Designing a helical minibinder against a putative pre-16S rRNA nuclease

The chemical problem at this site is that greasy and charged groups lie side by side. The target, a putative pre-16S rRNA nuclease from bacteria, presents a short strand, flanking loops and a neighbouring helix, where leucines sit among arginines and carboxylates. A binder has to cover the hydrocarbon without stranding the polar groups.

Target sequence: MTVDFARRRGRVLGVDLGLQRTGLALSDELGLTTRGLDNLVPRSRAEDVAFLVALCREHGVVDVAVGLPLMPRSGDDSPMARRARGFAAALDDALKAAGLDVFVHLVDERGTSKEAAQRLVASDTKKRRRKELIDSEAARLLTEDVLARRR

Starting binder, 66 residues: MKKLSKKEKEILKKVFIANTKILNAVFALKTLARAKGASPEEEKFFESFEKNFDKSQKKMTKLLLA

Backbone model:
């Protein structure tokens, strides 16, 4: 029995945790593209984890990218980064309990995908109308980061 | 379905990628429309577009994997 990451096939699910909305994105089966999914409105951690486990089963997800929003300069955990670590651990446990062969990755968001997306949107005074775009775009960029690691 | 040549698969990959870019643009439109209270007609358009995208992506995936 062998797991060869160079031959890993299946979708990547991107997860950008937030207090009001969790951004979601999904790759195609071939690892060529990413698309946004409708945001998840957070409930309890257990409920959100159960929803993501079901999504992974439904779409044949083999990797989950959970954003890790470290403090920009220090690299210390922000409160949201601590929440992301706890969420990722719970998700990993639940995926294993469900018998799914899925790897959970914490993806450092500093100076890369999410910060760049937030900077572009922060220049726009129509913040409410664009917030859902930020969340789903950030999730897509997390998904692409994990896909790039396969290449 | 016929097995595609290497060149035909390369062209189809370009179509596959372009199709997803269109979906991502439609998703952005859906998000903006919902912020304003999307009408039932707008919601039906987005749902239909996404359903058609899923169908075409499945077909292209089969051709690319064949």
């Amino acid at each position: 029995m062998t797991v060869d990451f160079a031959r890993r096939r299946g979708r990547v699910l991107g997860v950008d945790l937030g207090l009001q909305r969790t951004g979601l994105a999904l790759s195609d089966e071939l690892g060529l593209t990413t698309r946004g999914l409708d945001n998840l409105v957070p409930r309890s951690r257990a409920e959100d984890v159960a929803f993501l486990v079901a999504l992974c089963r439904e779409h044949g997800v083999v990797d989950v990218a959970v954003g890790l929003p470290l403090m920009p300069r220090s690299g210390d955990d922000s409160p949201m980064a601590r929440r992301a670590r706890g969420f990722a651990a719970a998700l990993d446990d639940a995926l294993k309990a469900a018998g799914l062969d899925v790897f959970v990755h914490l993806v450092d968001e500093r100076g890369t995908s999410k910060e760049a997306a937030q900077r572009l949107v922060a220049s726009d005074t129509k913040k409410r109308r664009r917030k859902e775009l930020i969340d789903s775009e950030a999730a897509r960029l997390l998904t692409e980061d994990v896909l790039a690691r396969r290449r | 379905m016929k097995k595609l040549s290497k060149k035909e698969k390369e062209i189809l990959k370009k179509v596959f990628i372009a199709n997803t870019k269109i979906l991502n643009a439609v998703f952005a439109l859906k998000t903006l429309a919902r912020a304003k209270g999307a009408s039932p007609e707008e919601e039906k358009f987005f749902e239909s577009f996404e359903k058609n995208f899923d169908k075409s992506q499945k077909k292209m995936t089969k051709l690319l994997l064949a």

All structures and binding effects here are computed and would need confirming by experiment. The binder's first helix runs along the site from target L32 and T33 to target L133, while its second helix reaches target R35 and L30. Each round mutates the template, the best design so far, which is initially the starting binder.

In round 1, F16→L/L64→K appears highly detrimental to predicted binding. Binder F16 lies against target D28, L30, L32 and T33, and binder L64 against target L30. The variant cannot be placed reliably, so there are no new contacts to read. Shrinking the ring and charging the leucine could each spoil this hydrophobic patch.

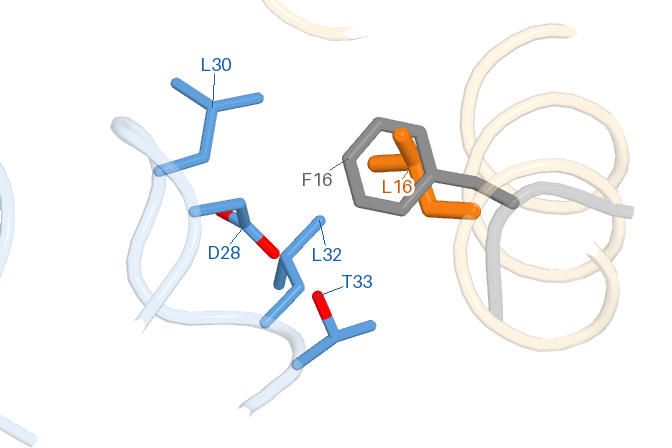
F16→L beside target D28, L30, L32 and T33, with the old side chain gray, the new one orange and target residues blue. These views use one predicted model apiece and draw its polar contacts as dashes; the text follows the consensus of the predictions, so the two can differ.

Round 2 assesses N24→D/F53→V, which is predicted to bind far less strongly than the template. Binder N24 hydrogen-bonds to the backbone of target T34, and both it and binder F53 rest on target R35. No convincing complex emerges. Aspartate lacks the amide's hydrogen-bond donor and valine lacks the ring's reach, so either could be responsible.

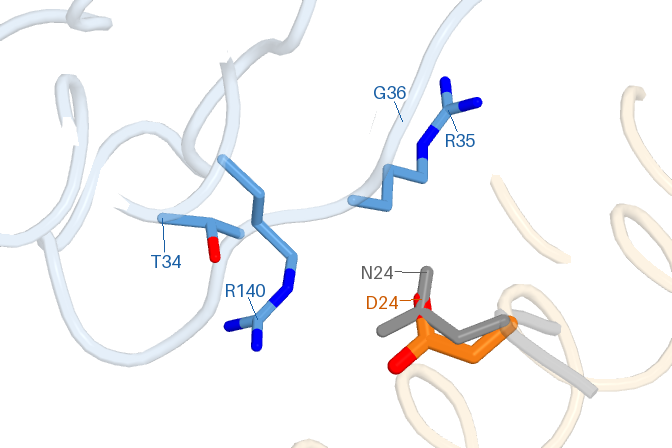
N24→D with target T34, R35, G36 and R140.

For round 3, my guess from the modelling is that N24→F/R34→N greatly weakens binding. The binding mode is again unresolved. Phenylalanine cannot make the backbone hydrogen bond of binder N24, and asparagine cannot replace the salt bridge from binder R34 to target D38.

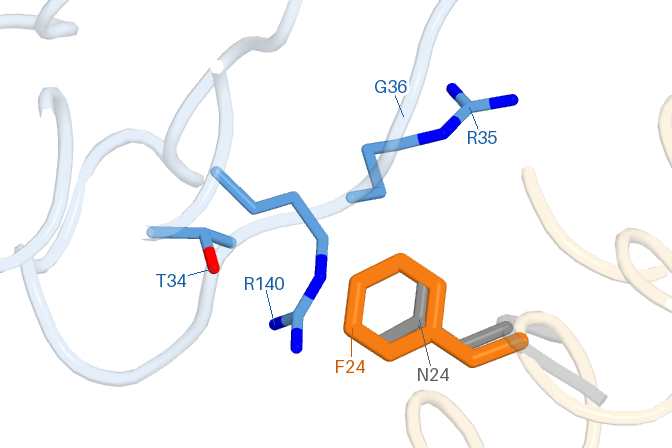
N24→F, laid onto the template's pose, with target T34, R35, G36 and R140.

Against the template, round 4's R34→A/Q57→N loses heavily on predicted affinity. Binder Q57 only grazes target D28 and T33, whereas R34 pairs with target D38. The variant has no dependable pose, but I suspect the missing arginine more than the shortened amide.

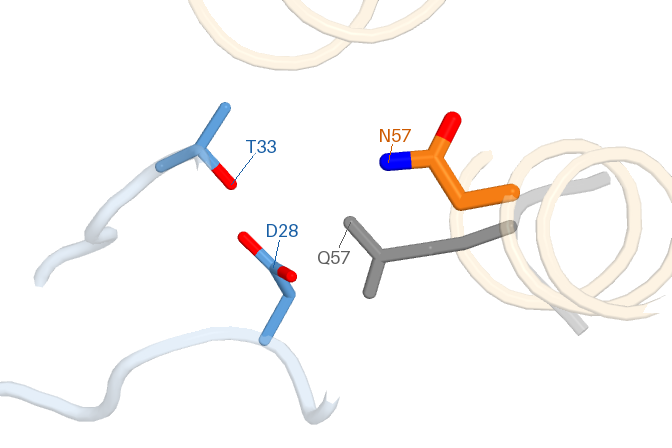
Q57→N with target D28 and T33.

The K13→E/R34→E variant of round 5 shows sharply reduced binding in the prediction. Binder K13 merely brushes target L32, while the reversal at binder position 34 would confront target D38 with another carboxylate. Repulsion is a plausible cause, though there is no trustworthy pose in which to check it.

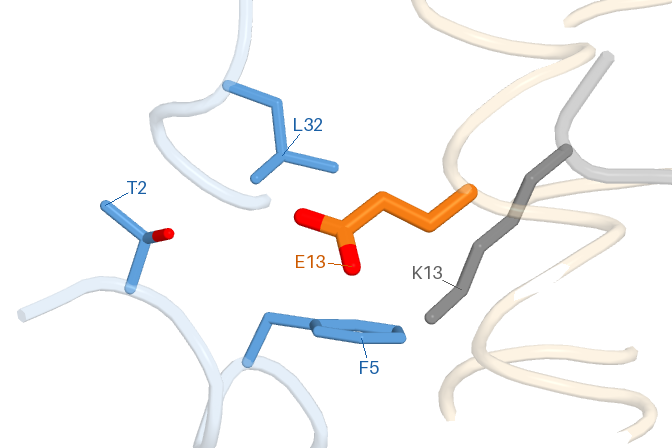
K13→E with target T2, F5 and L32.

In round 6, F16→H/F53→M is predicted to reduce affinity severely, and the complex is left uncertain. Histidine brings polarity to the binder ring that covers target L30 and L32, and methionine replaces the flat face against target R35 with a flexible chain. The starting design remains the template.

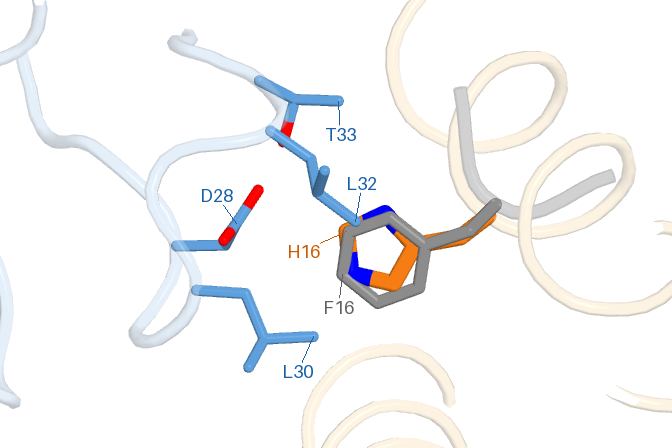
F16→H with target D28, L30, L32 and T33.

In round 7, L23→F/A25→E appears beneficial to predicted binding. Binder F23 lies on target R35 as the leucine did, and an aromatic face may suit the arginine better. Binder position 25 has no persistent contact before or after. Nearby, binder N24 gains a hydrogen bond to the target G36 backbone and packing against R140. Binder F16 leaves target L30, binder T20 loses its hydrogen bond to target T33, and binder A35 leaves target R129. The credit cannot be divided, and both mutations enter the template.

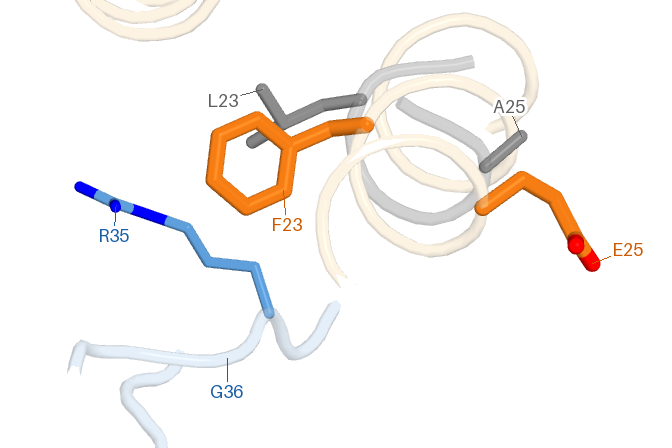
L23→F/A25→E with target R35 and G36.

Assessed in round 8, N24→Q/F53→Y is expected to bind more strongly than the template. Binder Q24 keeps the target G36 hydrogen bond and R35 packing, but gives up the T34 bond and R140 contact. Binder Y53 settles against target R35, which F53 had come to touch only lightly. Better cover of that arginine may outweigh the losses, and glutamine retains the neutral amide that aspartate and phenylalanine lacked. Both mutations are carried forward.

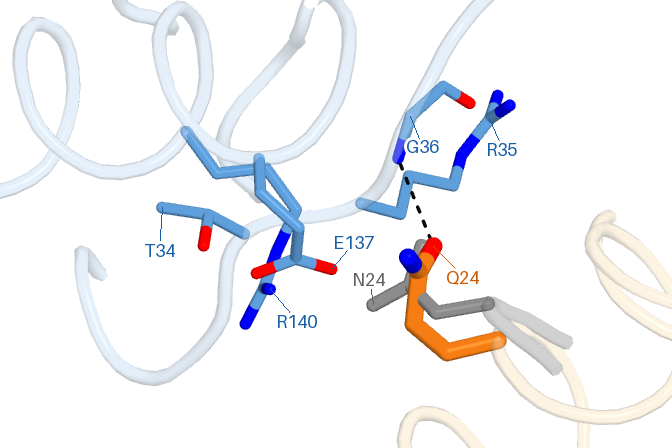
N24→Q with target T34, R35, G36, E137 and R140.

My reading of the round 9 prediction is that T20→S/T31→K weakens binding substantially. Binder S20 still meets target T33, but binder K31 lies on target S136 instead of E132 and L133. Binder Q24 loses target R35 and its G36 hydrogen bond, and binder I17 loses target T33. New contacts, from Q24 to target R140 and a salt bridge from binder E50 to target R35, do not compensate. The long, charged lysine may unsettle the helix, though the serine could contribute.

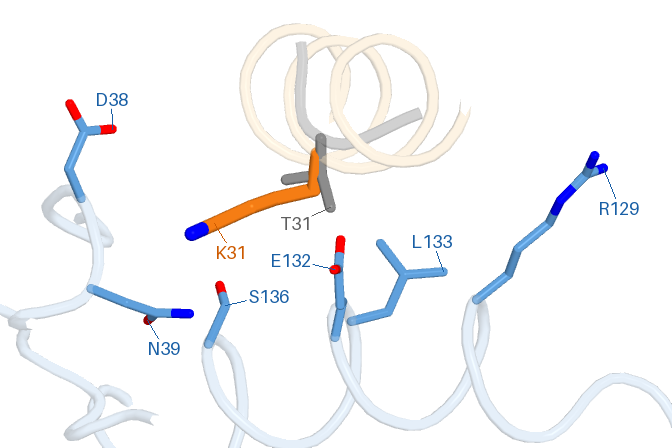
T31→K with target D38, N39, R129, E132, L133 and S136.

In round 10, I17→M/T31→V/A35→S wins against the template on predicted affinity. Binder M17 keeps the contact with target T33, and binder position 35 stays clear of the target. Binder V31 drops target E132 but holds L133, which binder F27 now reaches too, and binder Q24 regains target R140. Exchanging a hydroxyl for a methyl beside a leucine makes chemical sense, although the valine is not tested alone. All three join the template.

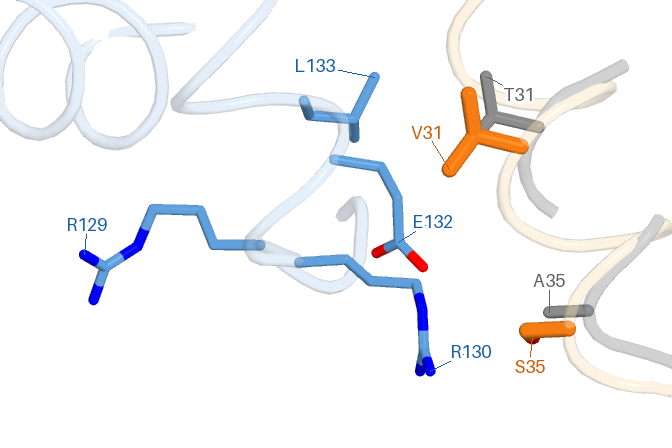
T31→V/A35→S with target R129, R130, E132 and L133.

Round 11's F27→M/R34→N variant shows much poorer computed binding and no well-defined pose. Binder F27 spans target G36, L37, D38, L133 and S136, tying the end of the strand to the helix. Methionine probably fills that space less well, but the salt bridge to target D38 is removed too, so the effects are confounded.

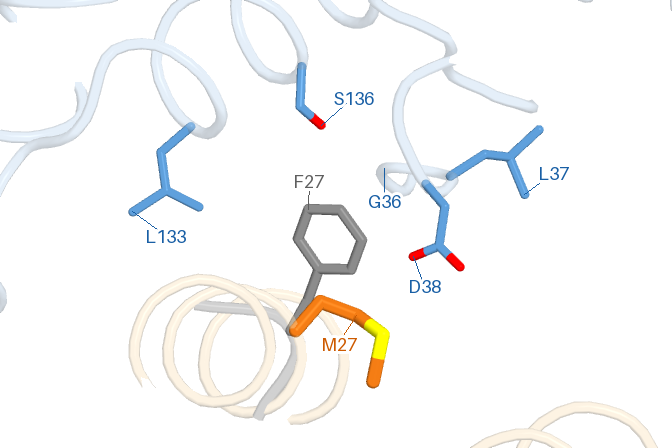
F27→M, laid onto the template's pose, with target G36, L37, D38, L133 and S136.

Compared with the template, Q24→G/A28→K in round 12 is predicted to lower affinity greatly. Glycine at binder position 24 forfeits the target G36 hydrogen bond and the packing on R35 and R140, and may loosen the helix. Binder K28 touches target L133 as the alanine did, but brings bulk and charge to it. Binder M17 picks up target L32, evidently too little to help.

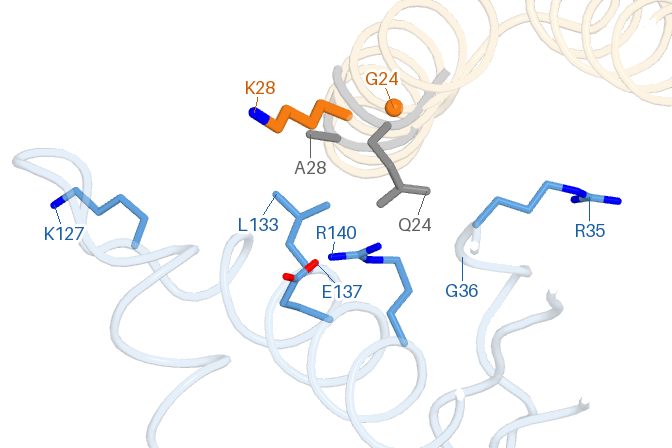
Q24→G/A28→K with target R35, G36, K127, L133, E137 and R140.

In round 13, F23→I/Q24→E/L32→W appears very damaging to predicted binding. Binder I23 stays on target R35, and binder position 32 moves from target R128 to R129. Binder E24 forms a salt bridge with target R140 but loses the G36 hydrogen bond and R35 packing. Binder A28 also leaves target L133, and binder E47 comes near the like-charged target D38. As with aspartate earlier, an acid seems a poor substitute for the amide, though the other mutations may share the blame.

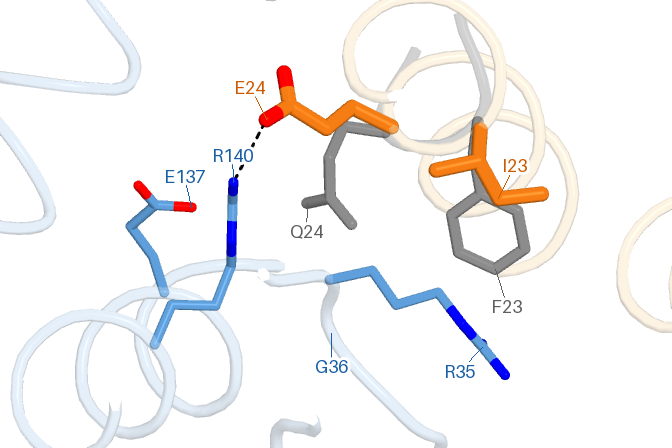
Q24→E/F23→I with target R35, G36, E137 and R140.

Round 14 assesses S35→A/Q57→E, which is modelled to bind about as strongly as the template. Neither original binder residue holds a steady contact. Now A35 skims target R130 and E57 forms a salt bridge with target R11, while binder T20 hydrogen-bonds to target T33 and binder T61 meets target E29. These additions bring no clear gain, perhaps because exposed polar groups are already well served by water. The template stays.

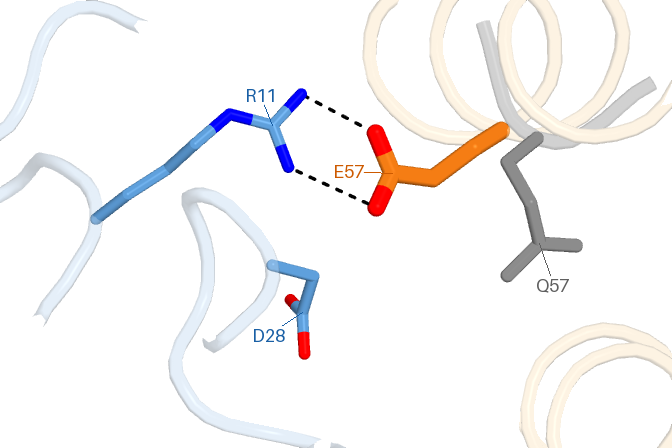
Q57→E with target R11 and D28.

For round 15, I take the prediction to mean that E25→D/A28→L weakens binding drastically. Binder E25 only just reaches target S123 and T125, while binder A28 sits against target L133. The variant has no credible pose. Since both leucine and lysine at position 28 accompany large losses, I suspect crowding, although aspartate is also a poorer helix former than glutamate.

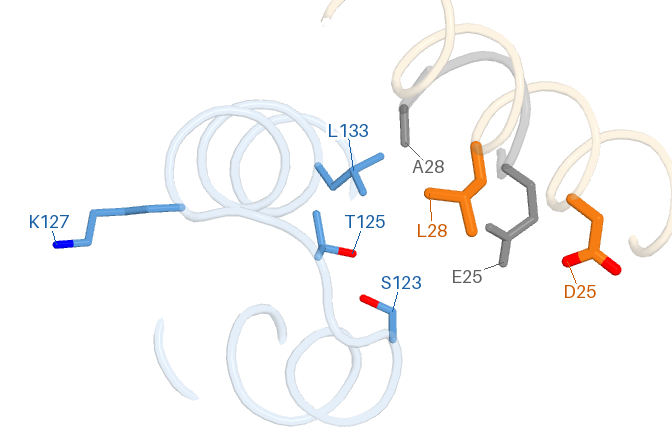
A28→L/E25→D with target S123, T125, K127 and L133.

Against the template, round 16's M17→I/Q57→E roughly ties on predicted affinity and is not adopted. Binder position 17 rests on target T33 with either side chain. The salt bridge from binder E57 to target R11 returns, as does the contact of binder T61 with target E29, again without evident benefit.

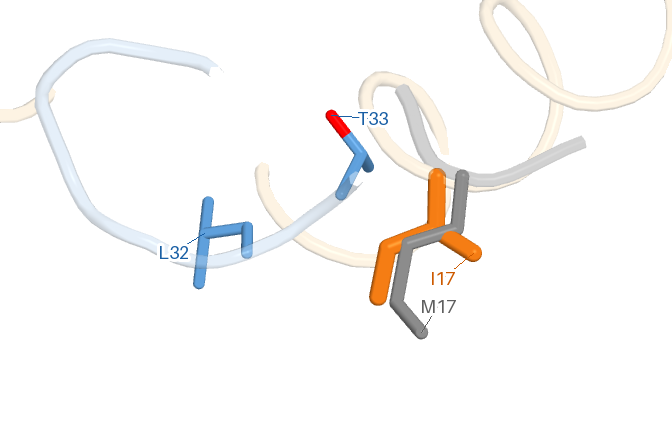
M17→I with target L32 and T33.

The K7→E/S35→A variant of round 17 shows essentially unchanged computed binding, and the template is retained. Binder position 7 stays off the target with either charge, and binder A35 just brushes target R130. With reversions at positions 17 and 35 both tolerated, V31 becomes the likeliest source of the round 10 gain, though this remains an inference.

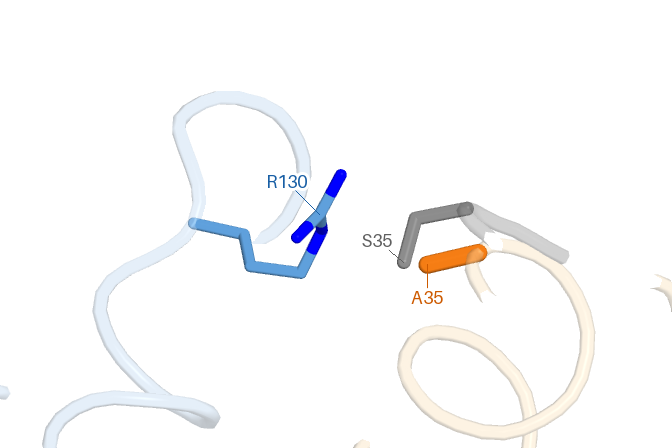
S35→A with target R130.

The best design overall is the round 10 template, carrying I17→M/L23→F/N24→Q/A25→E/T31→V/A35→S/F53→Y. It is predicted to bind far better than the start, with a confidently modelled interface.

Final sequence: MKKLSKKEKEILKKVFMANTKIFQEVFALKVLARSKGASPEEEKFFESFEKNYDKSQKKMTKLLLA

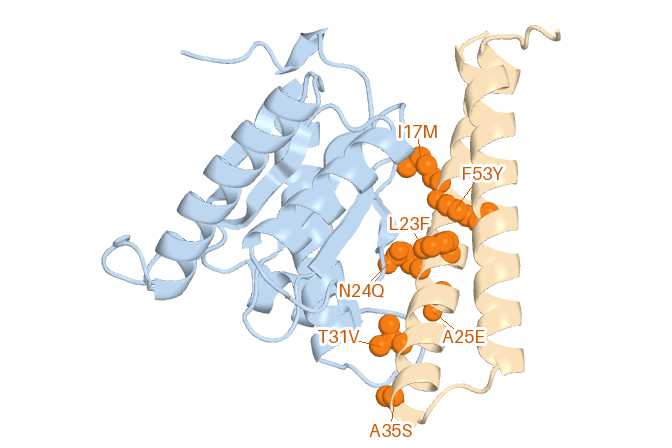
The final complex, with the target pale blue, the binder pale orange and side chains that differ from the start as orange spheres.

The predictions favor a binder that surrounds target R35 with aromatic rings at positions 23 and 53 and an acid at 54, and offers a neutral amide at 24, here glutamine, to the target G36 backbone. Around target L133 they favor phenylalanine at binder position 27, a small alanine at 28 and a compact hydrophobe at 31. Binder K30 and R34 supply positive charge for target D38. At the other end, binder F16, M17 and T20 cover target T33, while T61, L64 and L65 cover target L30.

The changes to avoid, each seen only alongside others, are removing the amide at 24 or the arginine at 34, enlarging 28, putting lysine at 31 or 64, and replacing the rings at 16, 27 or 53 with smaller or more flexible groups. Binder positions 7, 17, 35 and 57 tolerate some variation, and an extra salt bridge at the rim brings no clear predicted gain.